# Side-chain chemistry of a minibinder against RecX

An arginine-rich surface poses a particular problem for a binder. Arginine offers a positive charge, hydrogen-bond donors and a flat face for packing, so acidic, neutral polar and aromatic side chains are all plausible partners. The choice must be made position by position. Such a surface occurs on the regulatory protein RecX from Pseudomonadota, approached here with an 80-residue helical minibinder.

Target sequence: MSSEDIAALRRAAIGLLARREHSRFELQHKLARRDDVCAEDITAVLDELEAERLLSDQRFAEVYAVSRLDRGYGPLRIGAELRTRGVSEALVSVILAGLDEDWQPCLSRFARKRFGESLDSDTRTRAKRYAFLRGRGFTMTQIDRLFRPRADD

Starting binder: MSRREREEEAEERHEATAAEIRALIRRLDREFPFDDDGQELVTAAEFALFDIDDPDELREFAAQLEEAVEELAELRRRAR

Here is the predicted structure of the unmutated complex.
Amino acid sequence: MSSEDIAALRRAAIGLLARREHSRFELQHKLARRDDVCAEDITAVLDELEAERLLSDQRFAEVYAVSRLDRGYGPLRIGAELRTRGVSEALVSVILAGLDEDWQPCLSRFARKRFGESLDSDTRTRAKRYAFLRGRGFTMTQIDRLFRPRADD
Amino acid sequence: MSRREREEEAEERHEATAAEIRALIRRLDREFPFDDDGQELVTAAEFALFDIDDPDELREFAAQLEEAVEELAELRRRAR
Repeated sequence: MSSEDIAALRRAAIGLLARREHSRFELQHKLARRDDVCAEDITAVLDELEAERLLSDQRFAEVYAVSRLDRGYGPLRIGAELRTRGVSEALVSVILAGLDEDWQPCLSRFARKRFGESLDSDTRTRAKRYAFLRGRGFTMTQIDRLFRPRADD
Repeated sequence: MSRREREEEAEERHEATAAEIRALIRRLDREFPFDDDGQELVTAAEFALFDIDDPDELREFAAQLEEAVEELAELRRRAR
């Protein structure tokens, strides 16, 4: 390994982080796509960046979850996306729990924007909307509460 | 042209292409809000915006996305 190779990897990593937060897993895979790069050099660069707090799975997961929530995605989907991007199960659980007070208001805003102000509809339309919101990653409990706001069981 | 100027122009190209992709996402959400194929294109576009750092790669994706959106629109018009 040469100091020029490590410096080039570090410059590439800094450039990626300047555009957005990354998980360690994401950055490792992007750097690995470069020619003539060894795993030990990548590990060394990532360890340095973590020590300097320029790379943080926690900060990545926090920013990611909020941005996806603002796009109208629910906890099941956001959790799966975070895991695919290499965030640990323990951290995913903490991040999603930190948004407990945000899921229902976000769902309500998204549903109003997508379906209109009235959620009253026939059985067939409600079933399609339910399936759509399930695909967005909201839980059955969250969606049930949306369609029956007065009957809080 | 300096390195900084080239990097600024590349970032401007990336942002311009990103704006085009966002417009296609808005169209997909407006025209195909409950269509599985349409929403799969939205997901792919959202991930491309997030994952693709190179402006030329993003432009290639945007061209492919635009073609896919038009193809979907035509298929749905023919079906009804």

All structures and effects are computed, by comparing modelled interfaces, and none is measured. Each variant carries mutations in the binder and is compared with the template, the best design so far.

## 1. I25D and T43W

Consider I25D with T43W. Relative to the template, predicted affinity is greatly lowered. In helix 1, D25 turns a marginal contact with target R71 into a salt bridge. In helix 2, W43 rests against target R77 but gives up threonine's hydrogen bond to it. That loss, or the indole's bulk, may outweigh the new ion pair.

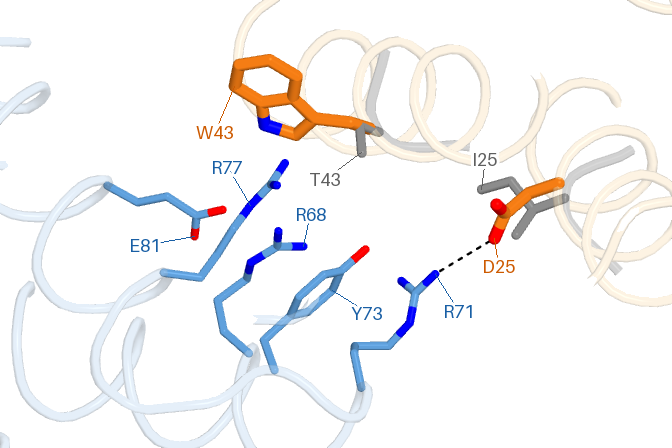
T43W and I25D near target R71 and R77, with old side chains gray, new ones orange and target residues blue. The close-ups each come from a single predicted structure, whose polar contacts are dashed; only those that persist from model to model count as bonds in the text.

## 2. P33E, E46A and F50H

For P33E, E46A and F50H, the prediction is that binding is sharply down. No reliable complex emerges. Loop residue P33 only grazes the target, whereas helix 2's E46 pairs with target R68 and R71 and hydrogen-bonds to Y73. Nearby, F50 lies against target R20, F60, Y64 and R85. Either helix mutation could remove an anchor.

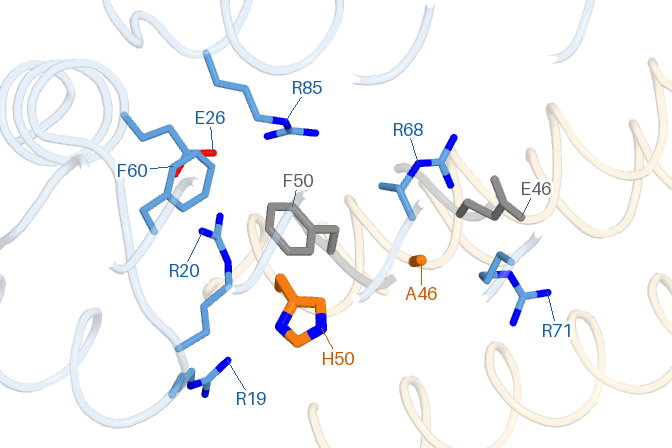
F50H and E46A beside target R20, F60, R68, R71 and R85.

## 3. D29N, F50M and I52V

With D29N, F50M and I52V, the modelled hold on the target is much looser. In helix 1, N29 reduces a salt bridge with target R114 to a hydrogen bond. M50 loses contact with target F60 and a backbone hydrogen bond to R19, which loop residue V52 also leaves. A new bridge from binder E57 to target R33 apparently cannot compensate.

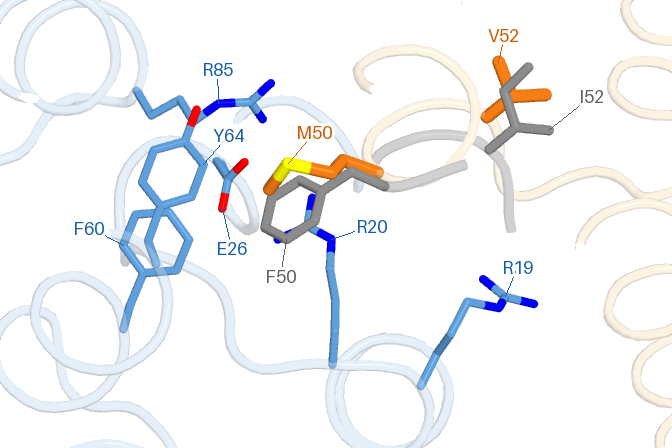
F50M and I52V near target R19, R20, F60, Y64 and R85.

## 4. T43Y, E46N and F47Q

Consider T43Y, E46N and F47Q. Predicted affinity falls steeply, and the binder's placement becomes uncertain. These mutations remodel one face of helix 2, where T43 meets target R77 and F47 lies against target E81. Asparagine at 46, shorter and neutral, cannot reproduce glutamate's salt bridges.

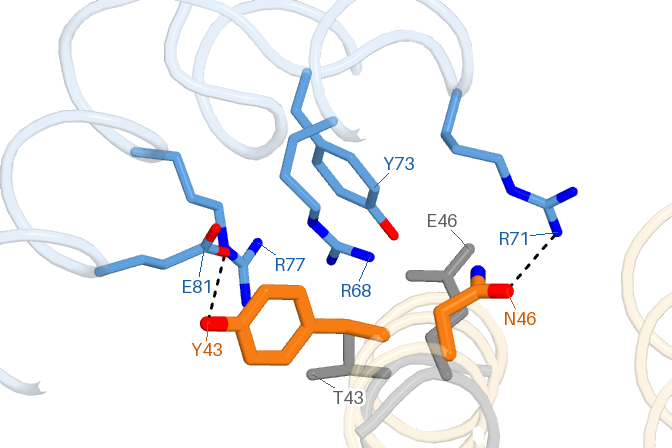
E46N and T43Y beside target R68, R71, Y73 and R77.

## 5. E46Q and D51W

The computed verdict on E46Q with D51W is that binding is far down. The model finds no dependable arrangement. Both mutations strip charge from helix 2, where D51 bridges target R20 and R85. Any relief from moving that acid away from target E26 seems insufficient.

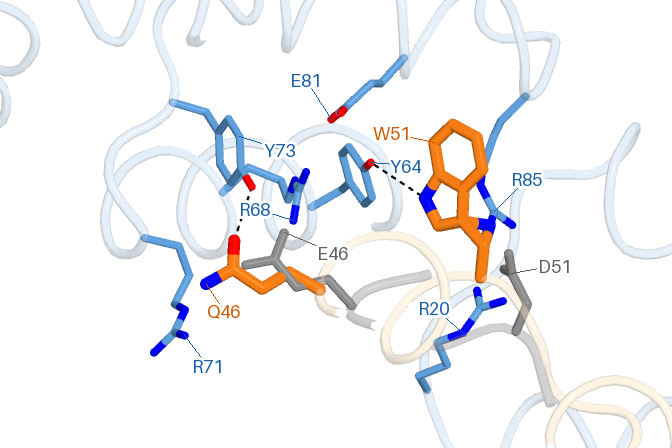
D51W and E46Q near target R20, R68, R71 and R85.

## 6. A23Q, F50D and I52D

The A23Q, F50D and I52D variant has a much looser predicted hold. Its position on the target is unresolved. A23, in helix 1, has no stable contact to lose, and I52 only brushes target R19. The new aspartates remove hydrophobic surface and crowd negative charge around binder D51 and D53, either of which might be costly.

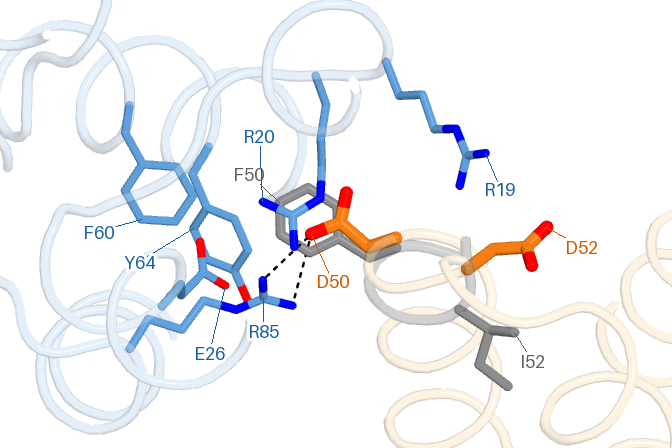
F50D and I52D near target R19, R20, Y64 and R85.

## 7. F34L and F50N

Consider F34L with F50N. Expected affinity is greatly lowered. In the loop, L34 preserves phenylalanine's contacts with target F115 and F132. N50, however, retains only target R20, losing R19, F60, Y64 and R85. This shrunken footprint is the likelier cause, and it comes despite a new bridge from binder E11 to target R19.

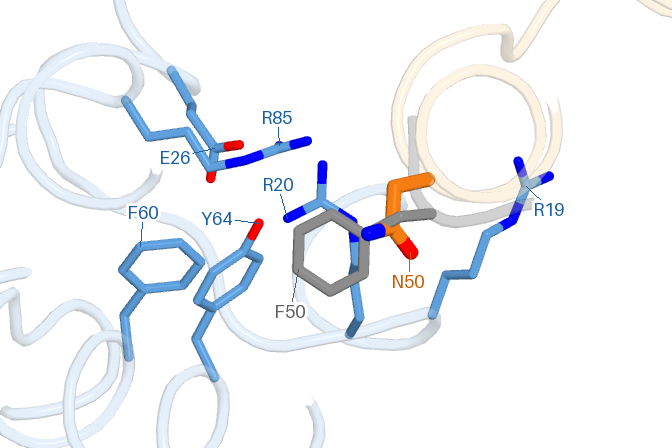
F50N beside target R20, F60, Y64 and R85.

## 8. D29E and F34I

For D29E with F34I, predicted binding is up. Glutamate, one methylene longer than aspartate, keeps the bridge to target R114 and also reaches R71. Branched I34 stays against target F115 and F132 and adds K128. Either extension could account for the gain. Both mutations enter the template.

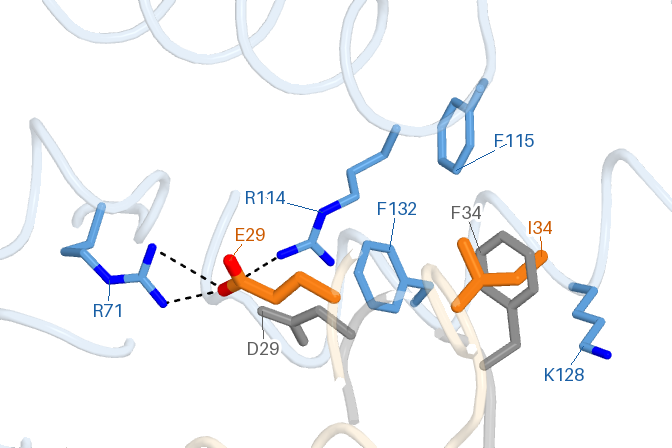
F34I and D29E near target R71, R114, F115, K128 and F132.

## 9. Q39I, F50W and D51Y

Against this new template, Q39I, F50W and D51Y give a far looser modelled hold. No convincing complex forms. In helix 2, isoleucine cannot replace Q39's hydrogen bond to target R136. Tyrosine forfeits D51's charge, and adjacent large rings may be difficult to accommodate beside target R20 and R85.

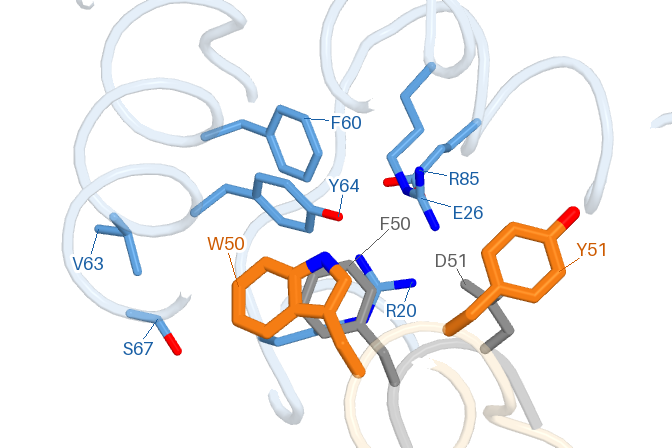
F50W and D51Y near target R20, Y64 and R85.

## 10. E29K and F50Y

Consider E29K with F50Y. Predicted affinity drops severely, leaving no trustworthy binding geometry. Lysine puts positive charge where glutamate pairs with target R71 and R114, so repulsion is a natural explanation. The hydroxyl added at position 50 cannot be judged separately.

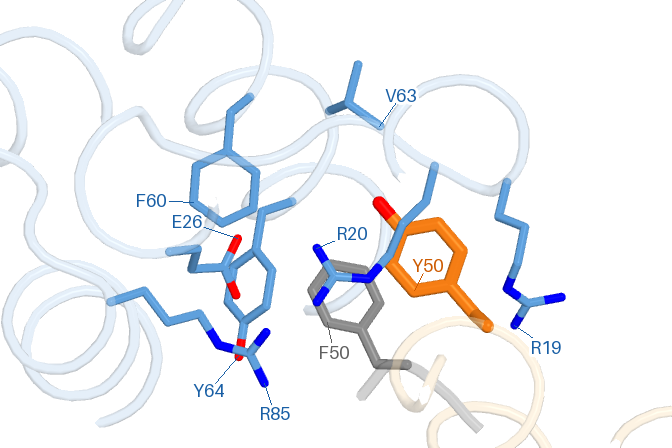
F50Y beside target R20, F60, Y64 and R85.

## 11. V42A and F47K

For V42A with F47K, computed binding is down. In helix 2, A42 loses valine's light contact with target R71 and Y73. K47 might seem suited to target E81, yet makes no lasting contact. Binder Q39 and T43 also lose their hydrogen bonds to target R136 and R77, suggesting a less well seated helix, although binder E11 now touches target R19.

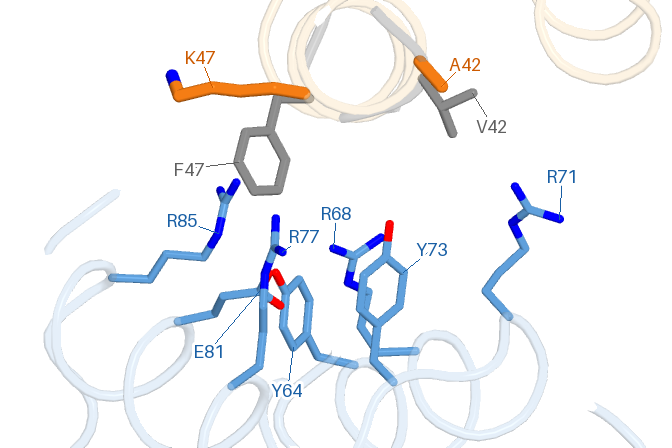
F47K and V42A near target R71, Y73, R77 and E81.

## 12. H14W, Q39E and F50D

With H14W, Q39E and F50D, the predicted hold is firmer. In helix 1, W14 lies against target R19, which histidine scarcely reaches. E39 keeps its contact with target F132 and bridges R114 and R136, and binder E29 now also pairs with R136.

D50 gives up target F60 and Y64 but forms salt bridges with R20 and R85, while binder D51 releases R20. Its backbone hydrogen-bonds to target R20 and K30. F50D also appears in variant 6, so its value may depend on accompanying residues. All three mutations enter the template, with the credit undivided.

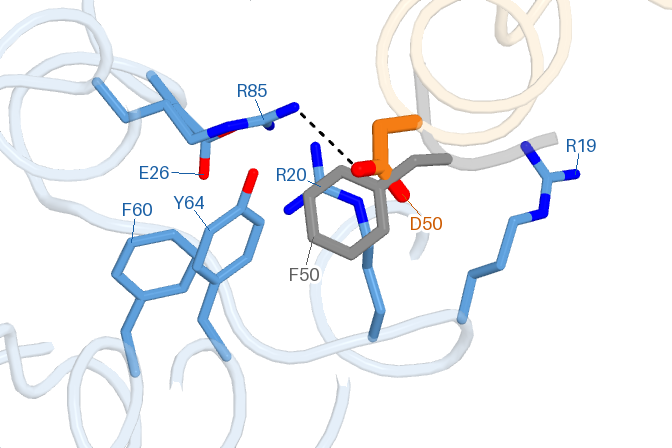
F50D beside target R20, F60, Y64 and R85.

## 13. E29P, E46I and F47L

Consider E29P, E46I and F47L. Modelled affinity is greatly lowered. Both glutamates lose their salt bridges, leaving only glancing contacts, and proline may also distort helix 1. L47 leaves target E81, and binder P33 loses its packing against target R114. Nonpolar side chains appear to be poor substitutes for these acids.

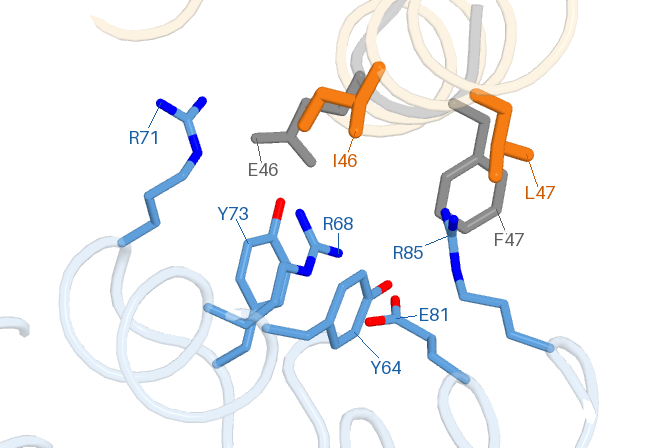
E46I and F47L near target R68, R71, Y73, E81 and R85.

## 14. R3D, E29V and I34F

For R3D, E29V and I34F, expected binding is sharply down. D3, in helix 1, removes a like-charge approach to target R11 but gains no partner. V29 abandons the bridges to target R71, R114 and R136, probably the main cost. F34 exchanges target K128 for R114, from which binder P33 disengages.

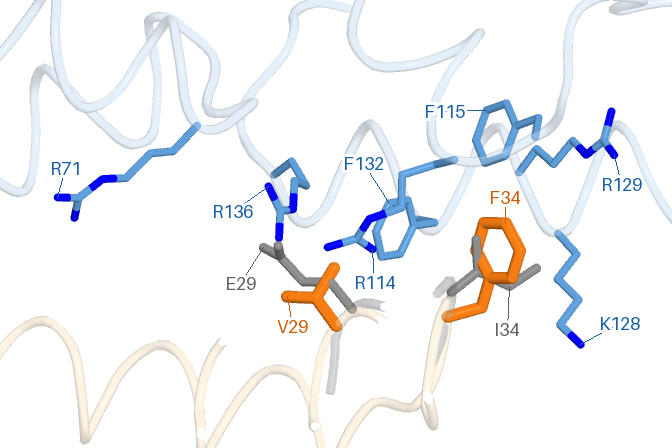
I34F and E29V near target R71, R114, F115, K128, F132 and R136.

## 15. E29D and P33L

The E29D and P33L variant has a much looser computed hold. The shorter acid still pairs with target R71 and R114 but misses R136. L33 touches target R114 without proline's backbone hydrogen bond. These modest changes do not fully explain so large a loss, though proline may also help shape the loop.

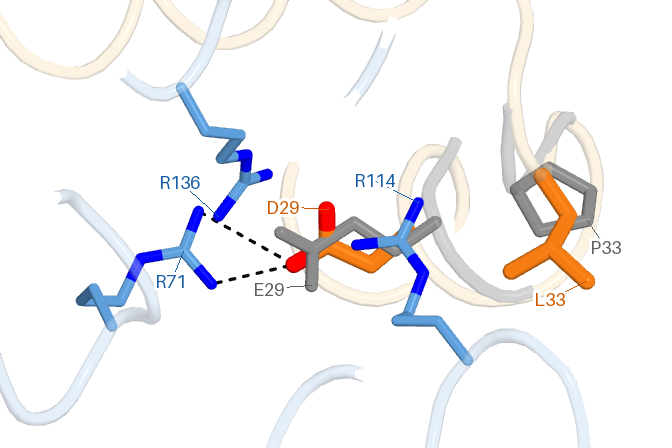
E29D and P33L beside target R71, R114 and R136.

## 16. I34L, E46A and D50W

Consider I34L, E46A and D50W. Predicted affinity falls a long way. L34 exchanges target K128 for R129, A46 merely brushes target R68, and W50 contacts target Y64 but forms no salt bridges. Binder E29 and E39 also lose ion pairs, although E39 gains a hydrogen bond to target Y73. The disruption thus appears to spread along the interface.

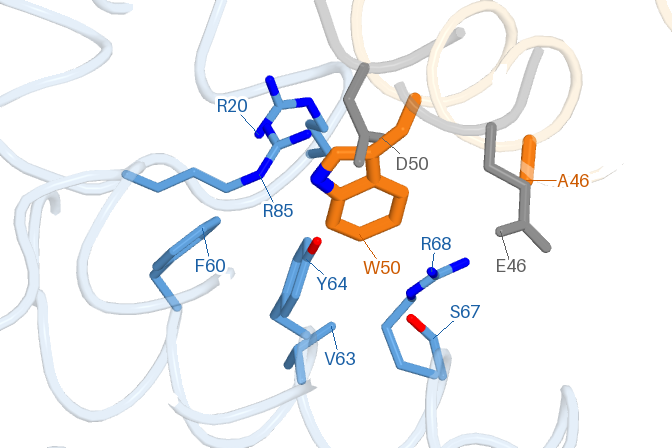
D50W and E46A near target R20, Y64, R68 and R85.

## 17. E11Q and D50Q

For E11Q with D50Q, predicted binding is essentially flat. In helix 1, Q11 replaces a salt bridge to target R19 with a hydrogen bond. Q50 loses its ion pairs but keeps the packing against target R20 and R85 and the backbone bonds to R20 and K30. Charge therefore seems dispensable at these positions in this setting. The template is retained.

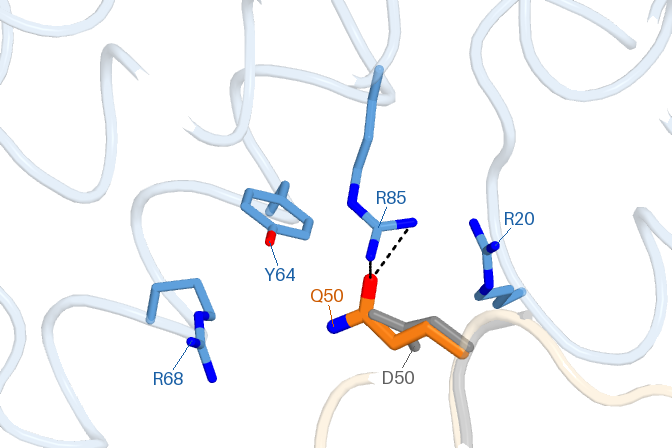
D50Q beside target R20, Y64 and R85.

## What RecX asks of a binder

The best design is variant 12, which combines H14W, D29E, F34I, Q39E and F50D. Its interface is modelled with confidence, and it is predicted to bind far better than the starting design.

Final binder: MSRREREEEAEERWEATAAEIRALIRRLEREFPIDDDGEELVTAAEFALDDIDDPDELREFAAQLEEAVEELAELRRRAR

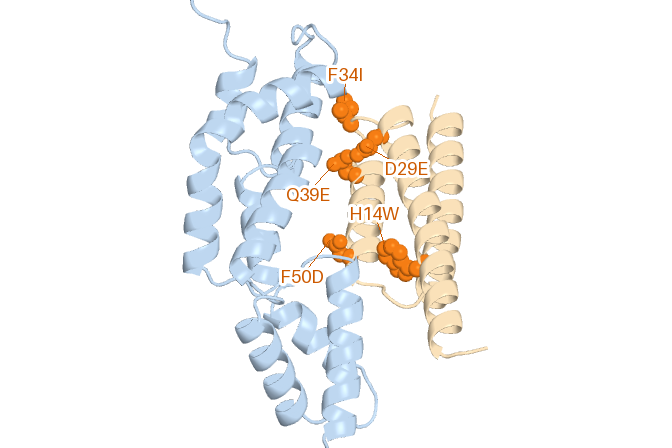
The final complex, with the target pale blue, the binder pale orange and side chains that differ from the start as orange spheres.

Because mutations come in groups, individual preferences remain inferences. The predictions favor glutamate at binder positions 29 and 39, facing the target cluster of R71, R114 and R136, and at 46, facing target R68, R71 and Y73. Every variant that replaces E46, or removes the charge at 29, fares much worse.

They also favor keeping the binder's P33 beside target R114, branched I34 against F115, K128 and F132, and W14 against R19. Along helix 2 and the following loop, binder T43 supplies a hydrogen bond to target R77, F47 a ring against E81, and D51 and D53 acids for R85, R19 and K30. In the final setting, position 50 accepts aspartate or glutamine, apparently provided that backbone bonding and packing against target R20 and R85 survive.

The predictions discourage lysine at binder positions 29 and 47, and tryptophan or tyrosine at 43, 50 and 51. They also discourage adding acid indiscriminately, since even on this basic surface a new salt bridge can accompany weaker predicted binding.